# Mutating a minibinder against an acyl carrier protein

The target was an acyl carrier protein from Streptosporangiaceae.

Target sequence: MDDLLPQIKSMLAEALGDGRAAEELGDDADIIRELGMDSIQLINFLFMVEDRFDVELDFDRLDIEGLYSIRAFCGFVLSHVNALA

Starting binder sequence: MPPRPGETGAEHRRRERAERLVQIMGPLIRILAPRSQEPVVRRQLQEFVRQVRATRVEVAGYGYTRLVRQADELLRILEAALAS

Modelled complex:
């Protein structure tokens, strides 16, 4: 979990592209309401996550909590990574 | 997703990307639509209208009829949410 969180934050920072460092993003930051990500950036972020972890995320399992907290989003991703292993 | 008969490699990759894009946008739109009265969410939904419309044009141009129907359903959800 903790190793995943820094990686997710790094990908979020890259997708945002506004100069914020990954470390500036709070663990419980709201991806939709606080980070200011538009729909294209969000989609690109999700593709980056799939590429990084070599998984196909099942977005029908994603819920609002996974968009309102980076930590919750990490839990969503982790469930897919563990299932592949 | 396997290629269809007669489909080129480029056409297959294009269809796969369009399919994946709809698979990502659909759940995001359904999660956010009930919260359309929040200003930040409403702005996101407006951005999704533009994205779904662009995708619809692309998949219609390629004859991906199932994806066109899926895009139209997402637009109905978005339009209803933004009209509230």
């Amino acid at each position: 979990m903790d190793d995943l969180l820094p990686q997710i934050k790094s990908m979020l920072a890259e997708a945002l592209g506004d100069g914020r460092a990954a470390e500036e993003l709070g663990d419980d930051a709201d991806i939709i309401r606080e980070l200011g990500m538009d729909s294209i950036q969000l989609i690109n972020f999700l593709f980056m996550v799939e590429d990084r972890f070599d998984v196909e995320l099942d977005f029908d399992r994603l819920d609002i909590e996974g968009l309102y907290s980076i930590r919750a989003f990490c839990g969503f991703v982790l469930s897919h990574v563990n299932a592949l292993a | 997703m396997p290629p269809r008969p007669g489909e080129t490699g480029a056409e297959h990759r294009r269809r796969e990307r369009a399919e994946r894009l709809v698979q990502i946008m659909g759940p995001l739109i359904r999660i956010l639509a009930p919260r359309s009265q929040e200003p930040v969410v409403r702005r996101q939904l407006q951005e999704f209208v533009r994205q779904v419309r662009a995708t619809r044009v692309e998949v219609a141009g390629y004859g991906y009829t199932r994806l066109v129907r899926q895009a139209d359903e997402l637009l109905r959800i978005l339009e209803a949410a933004l009209a509230s």

All structures and binding outcomes described here were predicted by computer, and none was measured in an experiment.

## The second helix and target Ser39

The first mutant had valine in place of Glu47, a residue on the binder's second helix that only grazed target Ser39. When this mutation was introduced, predicted binding held steady, and the starting design remained the running best. Val47 rested against target Ser39 and Ile40, but the extra packing apparently added little.

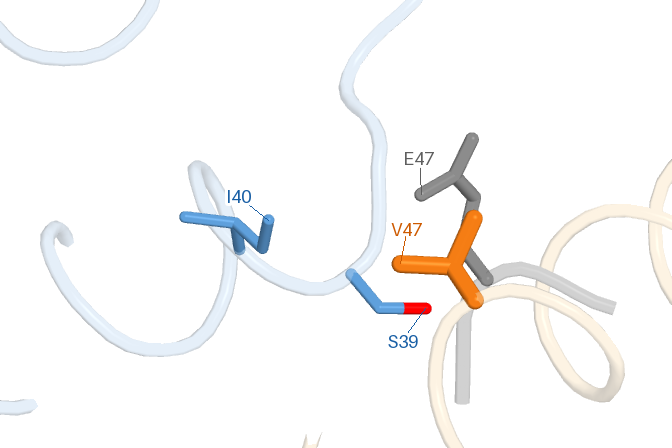
Valine in place of binder Glu47 beside target Ser39 and Ile40, with the old side chain gray, the new one orange and the target residues blue. Each close-up shows one of several predicted models, with close polar atoms joined by dashes; only those that persist from model to model count as bonds in the text.

The next mutant had tyrosine in place of the same Glu47. Its predicted affinity was conserved, and it was not kept. Tyr47 lay against target Asp38 and Ser39 and hydrogen-bonded to Ser39 through its backbone. Binder Gln44 and Leu28 lost contacts, however, which may have cancelled any benefit.

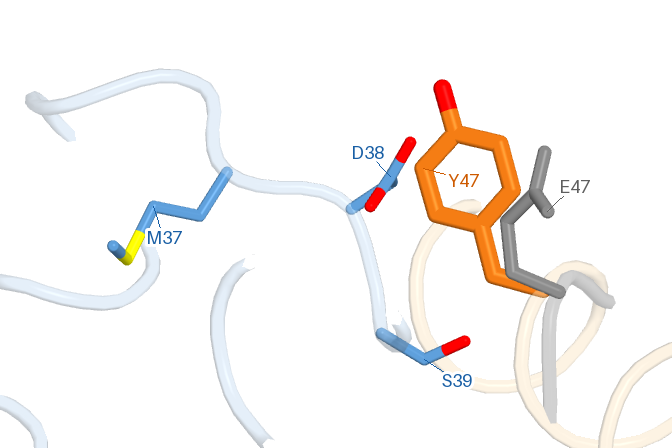
Tyrosine in place of binder Glu47, with target Met37, Asp38 and Ser39.

One turn away, methionine went in place of Gln44, which had touched target Asp38 and hydrogen-bonded to the backbone of target Met37 and Ser39. The mutation was predicted to enhance affinity and joined the running best. Met44 gave up the hydrogen bonds and packed against target Ile32, Asp38, Ser39 and Leu42. Its flexible, nonpolar chain probably suited this partly hydrophobic patch better than an amide did.

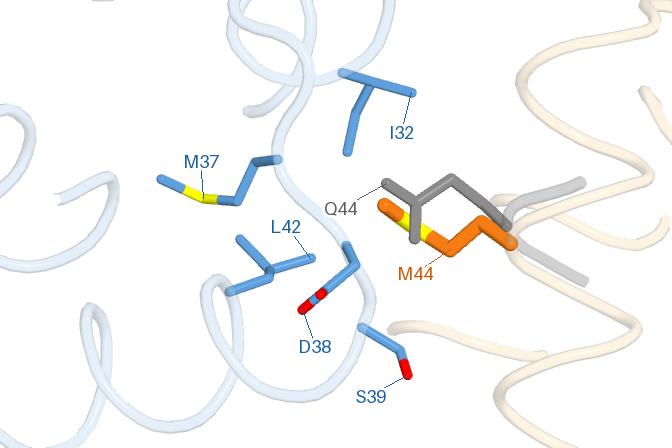
Methionine in place of binder Gln44, with target Ile32, Met37, Asp38, Ser39 and Leu42.

## The first helix and the target's hydrophobic face

On the binder's first helix, aspartate went in place of Gln23, which had brushed target Phe59. The change was neutral for modelled binding and was left behind. Asp23 made no lasting contact with the target, suggesting that this position was peripheral.

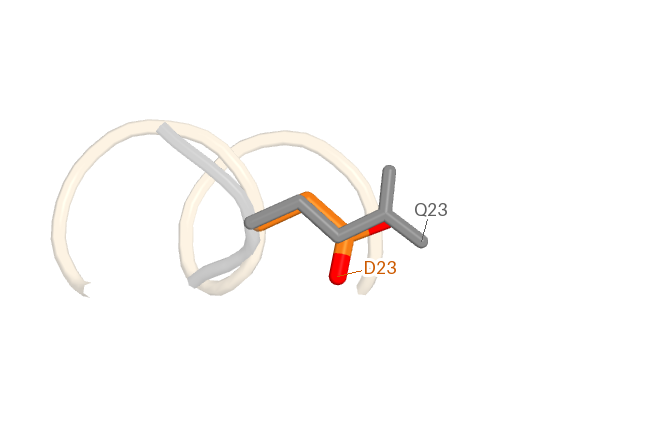
Aspartate in place of binder Gln23, with no target residue near enough to be shown.

A double mutant had lysine in place of Leu28 and isoleucine in place of Val40. The leucine had sat against target Leu42, Leu46 and Leu67, and the valine against target Ile32. When both mutations were introduced, predicted binding declined sharply, and neither was kept. The complex could not be modelled reliably, so the new contacts were unknown. Burying a charge among leucines was the likelier cause, although the mutations were not tested separately.

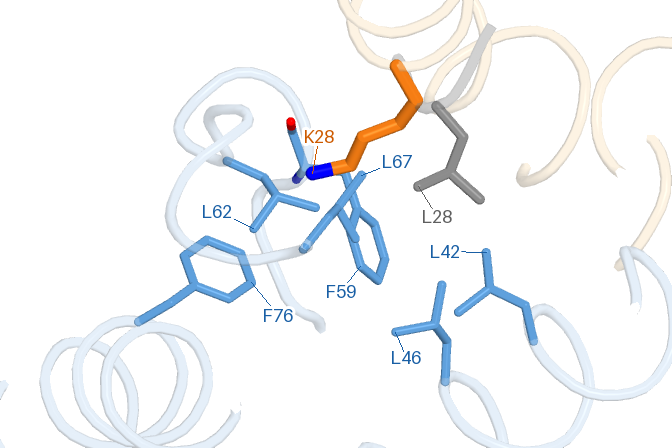
Lysine in place of binder Leu28, overlaid on the earlier design's pose, with target Leu42, Leu46, Phe59, Leu62, Leu67 and Phe76.

## Around target Asp38 and Ser39

Serine then went in place of Glu47, which in the running best touched target Ser39 and hydrogen-bonded to its backbone. Introduced into the binder, it gave a greatly improved predicted affinity and was carried forward. Ser47 formed hydrogen bonds with both the side chain and the backbone of target Ser39. Binder Gln51 also settled against that serine and bonded to the backbone of target Ile40. A small hydroxyl-bearing residue probably allowed a close polar fit that valine and tyrosine could not, though those had been tried before Met44 was present.

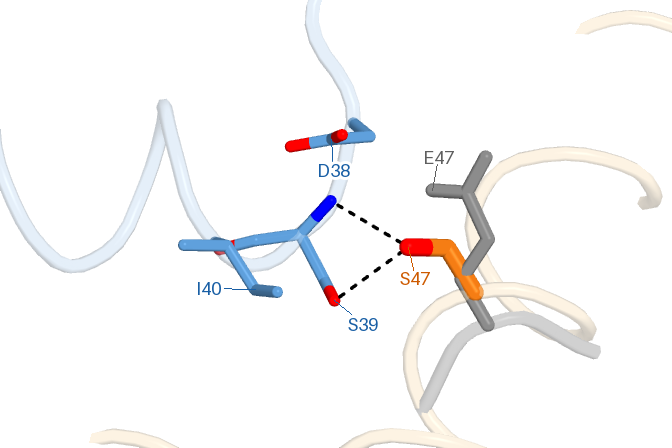
Serine in place of binder Glu47, with target Asp38, Ser39 and Ile40.

## Along the target helix bearing Ile43 and Phe47

The next mutant combined methionine in place of Leu21 with tryptophan in place of Leu28. Leu21 had touched target Ile43 and Phe47, while Leu28 had touched target Leu42, Leu46 and Leu67. The pair hurt predicted binding and was dropped. Met21 kept the same partners, whereas Trp28 left target Leu67 and reached target Ile32, Phe59 and Leu62. Binder Ile24, Arg35 and Met44 each lost packing, so the large ring may have disturbed the fit, but its effect was not isolated.

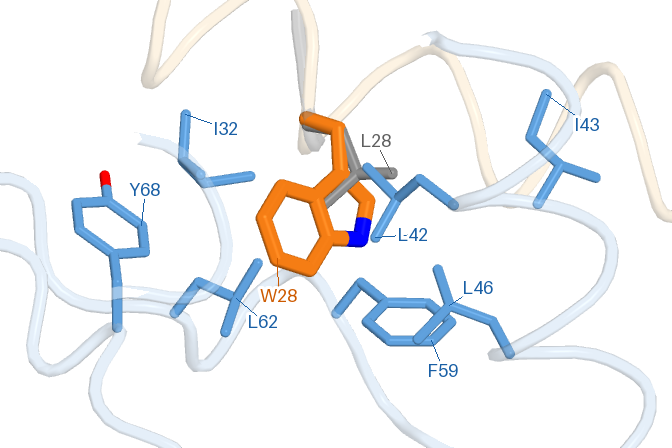
Tryptophan in place of binder Leu28, with target Ile32, Leu42, Ile43, Leu46, Phe59, Leu62 and Tyr68.

Leucine was tried in place of Met25, which had leaned on target Ile43. The prediction was affinity-neutral, and methionine stayed. Leu25 met the same isoleucine while nearby contacts shifted, so either hydrophobic side chain seemed adequate.

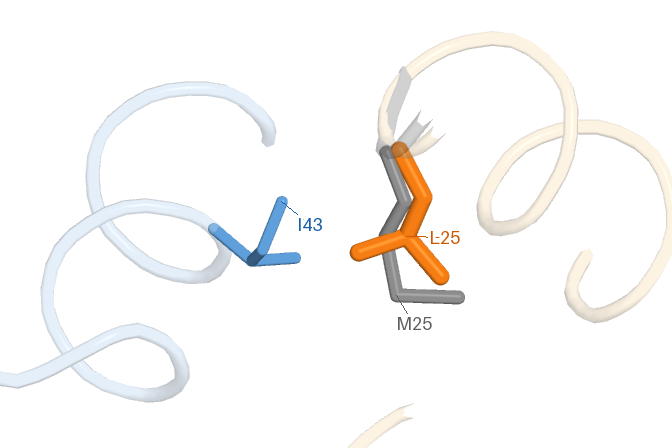
Leucine in place of binder Met25, with target Ile43.

Phenylalanine went in place of Arg17, a first-helix residue lying against target Phe47. With this mutation in the running best, computed binding declined steeply, so arginine was retained. Phe17 still touched target Phe47, but binder Ile24 parted from target Ile43, and binder Gln51 lost its packing and hydrogen bond with target Ser39. The cost may therefore have come from a shift in how the whole binder sat.

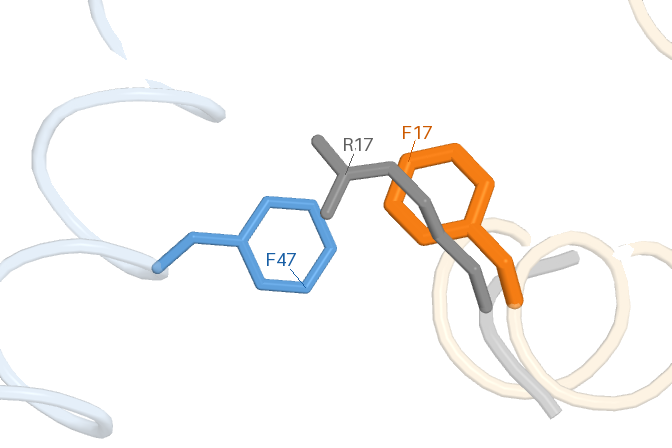
Phenylalanine in place of binder Arg17, with target Phe47.

On the second helix, valine went in place of Phe48, whose ring had covered target Ser39 and Ile43. The mutant's predicted affinity was severely compromised, and it was discarded. Val48 reached only Ser39, and binder Ile24 also lost target Ile43, although binder Leu28 picked it up. Valine was probably too short to fill the space left by the ring.

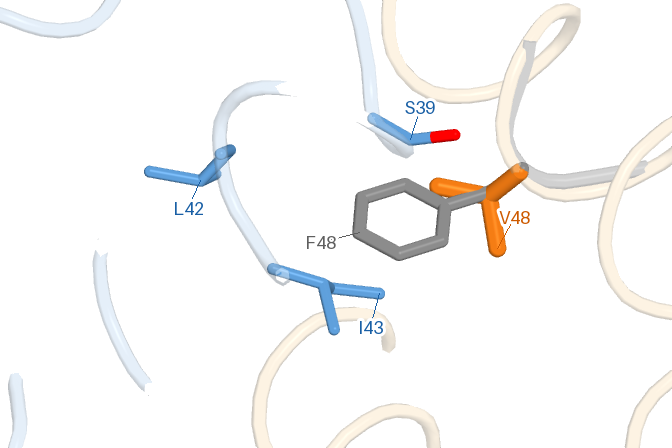
Valine in place of binder Phe48, with target Ser39, Leu42 and Ile43.

Isoleucine was then tried in place of Arg17, the binder's neighbour of target Phe47. It was predicted to be strongly affinity-reducing and was not kept. Ile17 scarcely reached that ring, and binder Ile24 and Gln51 lost the same contacts as with phenylalanine. Together, these mutants suggested that arginine's length or charge mattered more here than hydrophobicity.

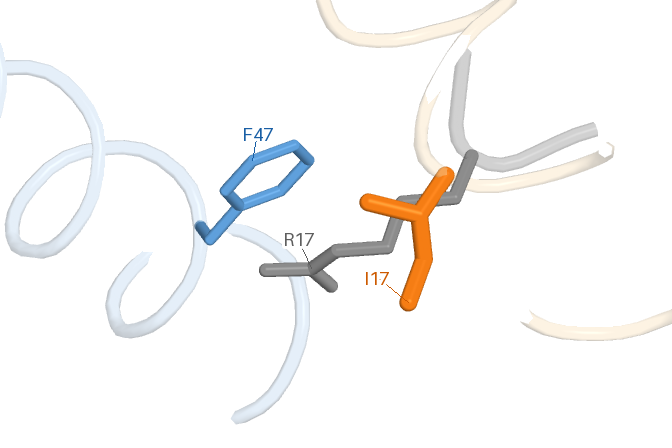
Isoleucine in place of binder Arg17, with target Phe47.

## Near target Ile32 and Tyr68

Toward the end of the first helix, methionine went in place of Leu32, which had contacted target Ile32. The change hurt modelled binding, and leucine stayed. Met32 only skimmed target Ile32, Leu42, Ile64 and Leu67. These glancing contacts were apparently a poor substitute for a firm one.

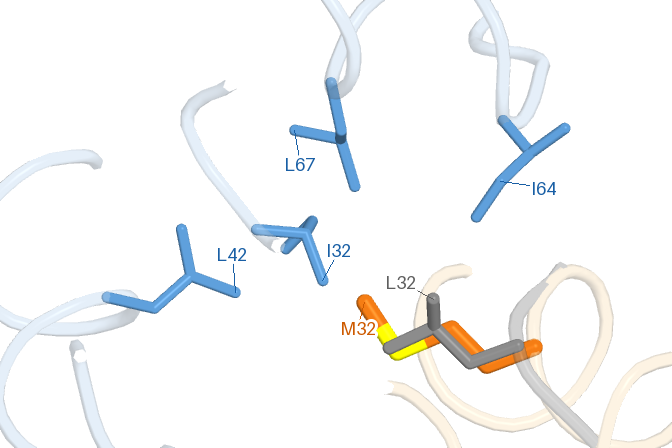
Methionine in place of binder Leu32, with target Ile32, Leu42, Ile64 and Leu67.

Tryptophan went in place of Val41, a second-helix residue in faint contact with target Ile32 and Tyr68. When it was introduced, predicted binding fell far below that of the running best, which stood unchanged. Trp41 pressed against target Ile32, Arg33, Ile64 and Tyr68, but binder Leu28 lost target Leu46 and Leu67, and binder Leu21 lost target Ile43. The bulky ring may have gained its own contacts by propping the first helix away from the target.

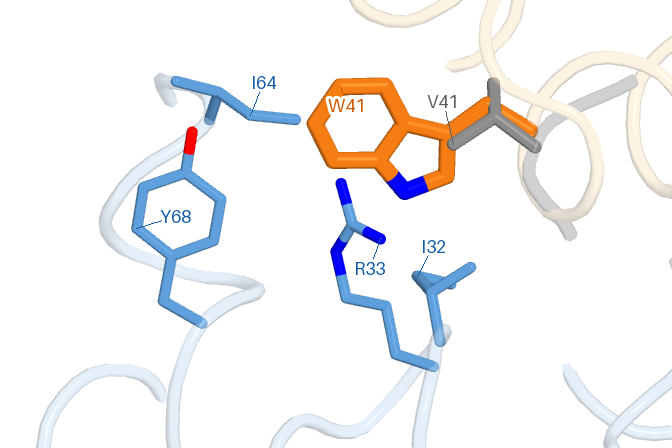
Tryptophan in place of binder Val41, with target Ile32, Arg33, Ile64 and Tyr68.

## The middle of the interface and the connecting loop

Valine was tried in place of Ile24, which had nestled among target Ile43, Phe47 and Phe59. The expected affinity was conserved, and the running best kept isoleucine. Val24 held on to Phe59 alone, and neighbouring binder residues lost packing too. The contacts did not explain why this cost so little.

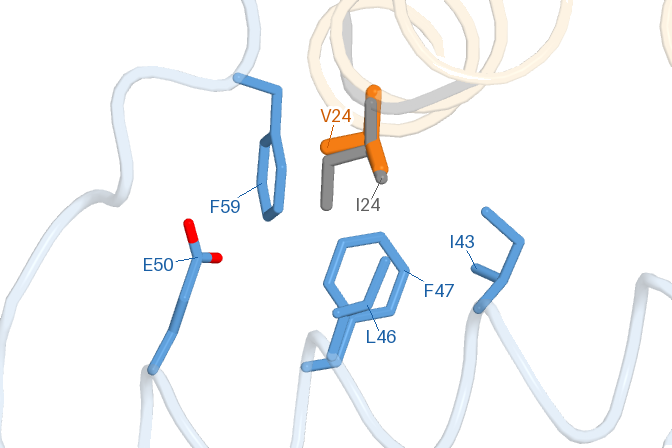
Valine in place of binder Ile24, with target Ile43, Leu46, Phe47, Glu50 and Phe59.

In the binder's connecting loop, lysine went in place of Arg35, which had rested on target Ile64. This mutation was computed to be affinity-neutral and was not adopted. Lys35 merely brushed target Tyr68, so the arginine's packing was probably dispensable.

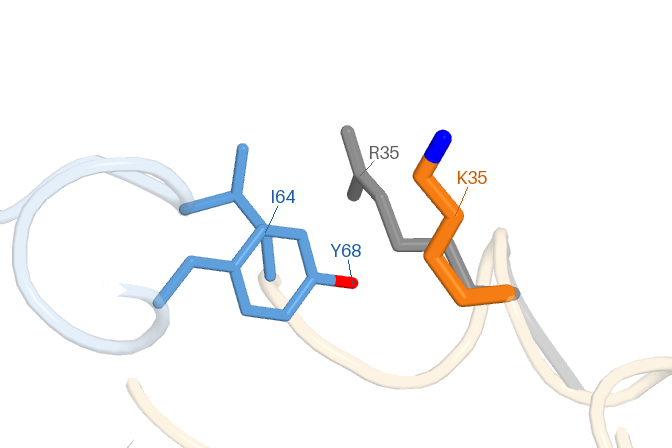
Lysine in place of binder Arg35, with target Ile64 and Tyr68.

Tyrosine in place of Phe48 added a hydroxyl to the ring that lay over target Ser39 and Ile43. The change hurt predicted binding badly and was rejected. Tyr48 kept both partners, but binder Met44 lost target Asp38 and Leu42, and binder Ile24 lost target Ile43. A polar group may have been hard to accommodate in this snug, largely nonpolar spot.

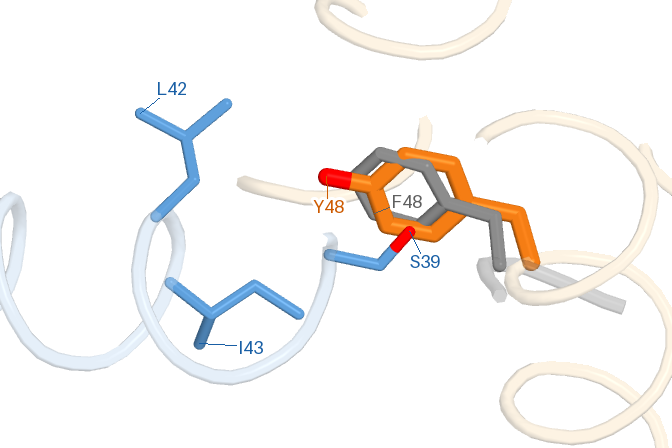
Tyrosine in place of binder Phe48, with target Ser39, Leu42 and Ile43.

## The patches at target Ile64, Arg33 and Ile43

Another double mutant had leucine in place of Ile31 and alanine in place of Val40. Ile31 had packed against target Leu62, Asp63, Ile64 and Leu67, and Val40 against target Arg33. When the pair was introduced, predicted binding improved, and this mutant became the running best. Leu31 kept the same partners, while Ala40 touched target Ile32 as well as Arg33. Binder Leu32, Met44 and Ser47 gained contacts as binder Arg17, Leu21 and Leu28 lost some. The binder may have settled closer near its loop, but neither mutation could be credited alone.

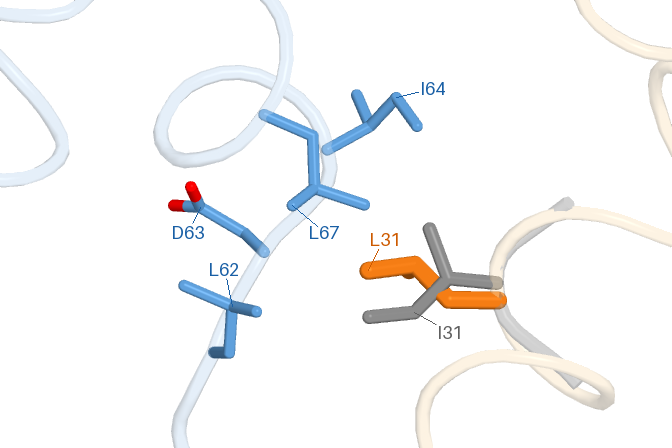
Leucine in place of binder Ile31, with target Leu62, Asp63, Ile64 and Leu67.

Aspartate then went in place of Phe48, which still covered target Ser39 and Ile43. Introduced into the binder, it compromised the predicted affinity and was not kept. Asp48 hydrogen-bonded to target Ser39 but did not pack against target Ile43, which binder Ile24 and Met25 also lost. The new bond apparently could not make up for the missing hydrophobic cover.

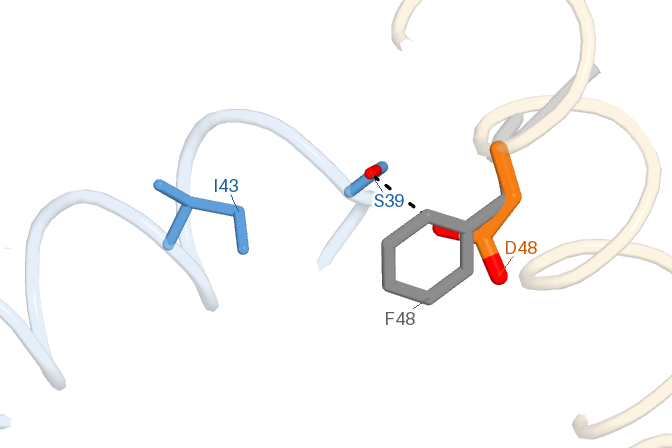
Aspartate in place of binder Phe48, with target Ser39 and Ile43.

Phenylalanine in place of Leu31 was paired with leucine in place of Ala40. Leu31 had contacted target Leu62, Asp63, Ile64 and Leu67, and Ala40 had contacted target Ile32 and Arg33. The pair was predicted to reduce affinity greatly and was dropped. Phe31 retained only target Leu62 and Ile64, and Leu40 only target Arg33, while binder Leu28 and Leu32 both came off target Leu67. Extra bulk at either position, or both, probably prevented a close fit.

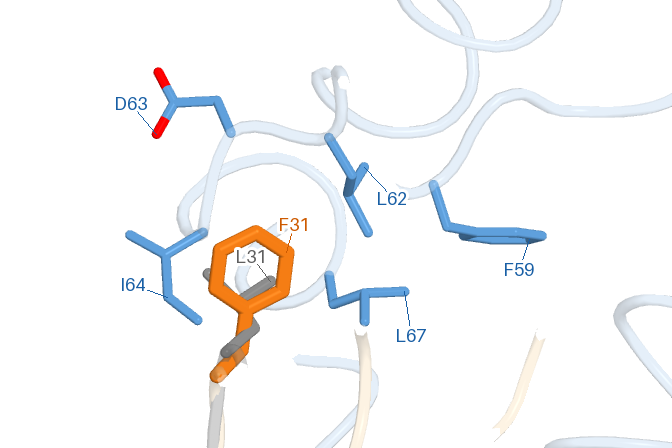
Phenylalanine in place of binder Leu31, with target Phe59, Leu62, Asp63, Ile64 and Leu67.

## The whole interface

The best design overall had leucine in place of Ile31, alanine in place of Val40, methionine in place of Gln44 and serine in place of Glu47. Its predicted binding was far better than that of the starting design, and its interface was modelled with confidence.

Final binder sequence: MPPRPGETGAEHRRRERAERLVQIMGPLIRLLAPRSQEPAVRRMLQSFVRQVRATRVEVAGYGYTRLVRQADELLRILEAALAS

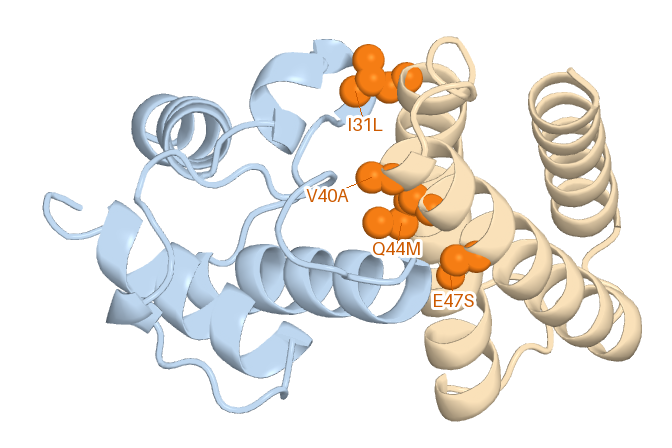
The final complex, with the target pale blue, the binder pale orange and the side chains that differ from the start shown as orange spheres.

The predictions favored a binder that combined a close polar fit at target Ser39 with hydrophobic packing around it. Serine at binder position 47, supported by Gln51, supplied the hydrogen bonds. Beside it, position 44 did better with methionine than glutamine, and position 48 called for phenylalanine over a shorter, hydroxylated or charged side chain.

On the binder's first helix, the predictions favored arginine over hydrophobic residues at position 17, next to target Phe47. Binder Arg20 formed a salt bridge with target Glu50, though its importance was never tested. Leucines at binder positions 28, 31 and 32 suited the surface around target Leu67, together with a small residue at position 40, but the evidence for positions 28, 31 and 40 came only from double mutants. Binder positions 23, 24, 25 and 35 tolerated the modest mutations tried.

The predictions argued against a charge or large ring at binder position 28, tryptophan at 41, and added bulk at 31 and 40 together. They generally favored side chains that fitted the available space over larger ones that reached more of the target at their neighbours' expense.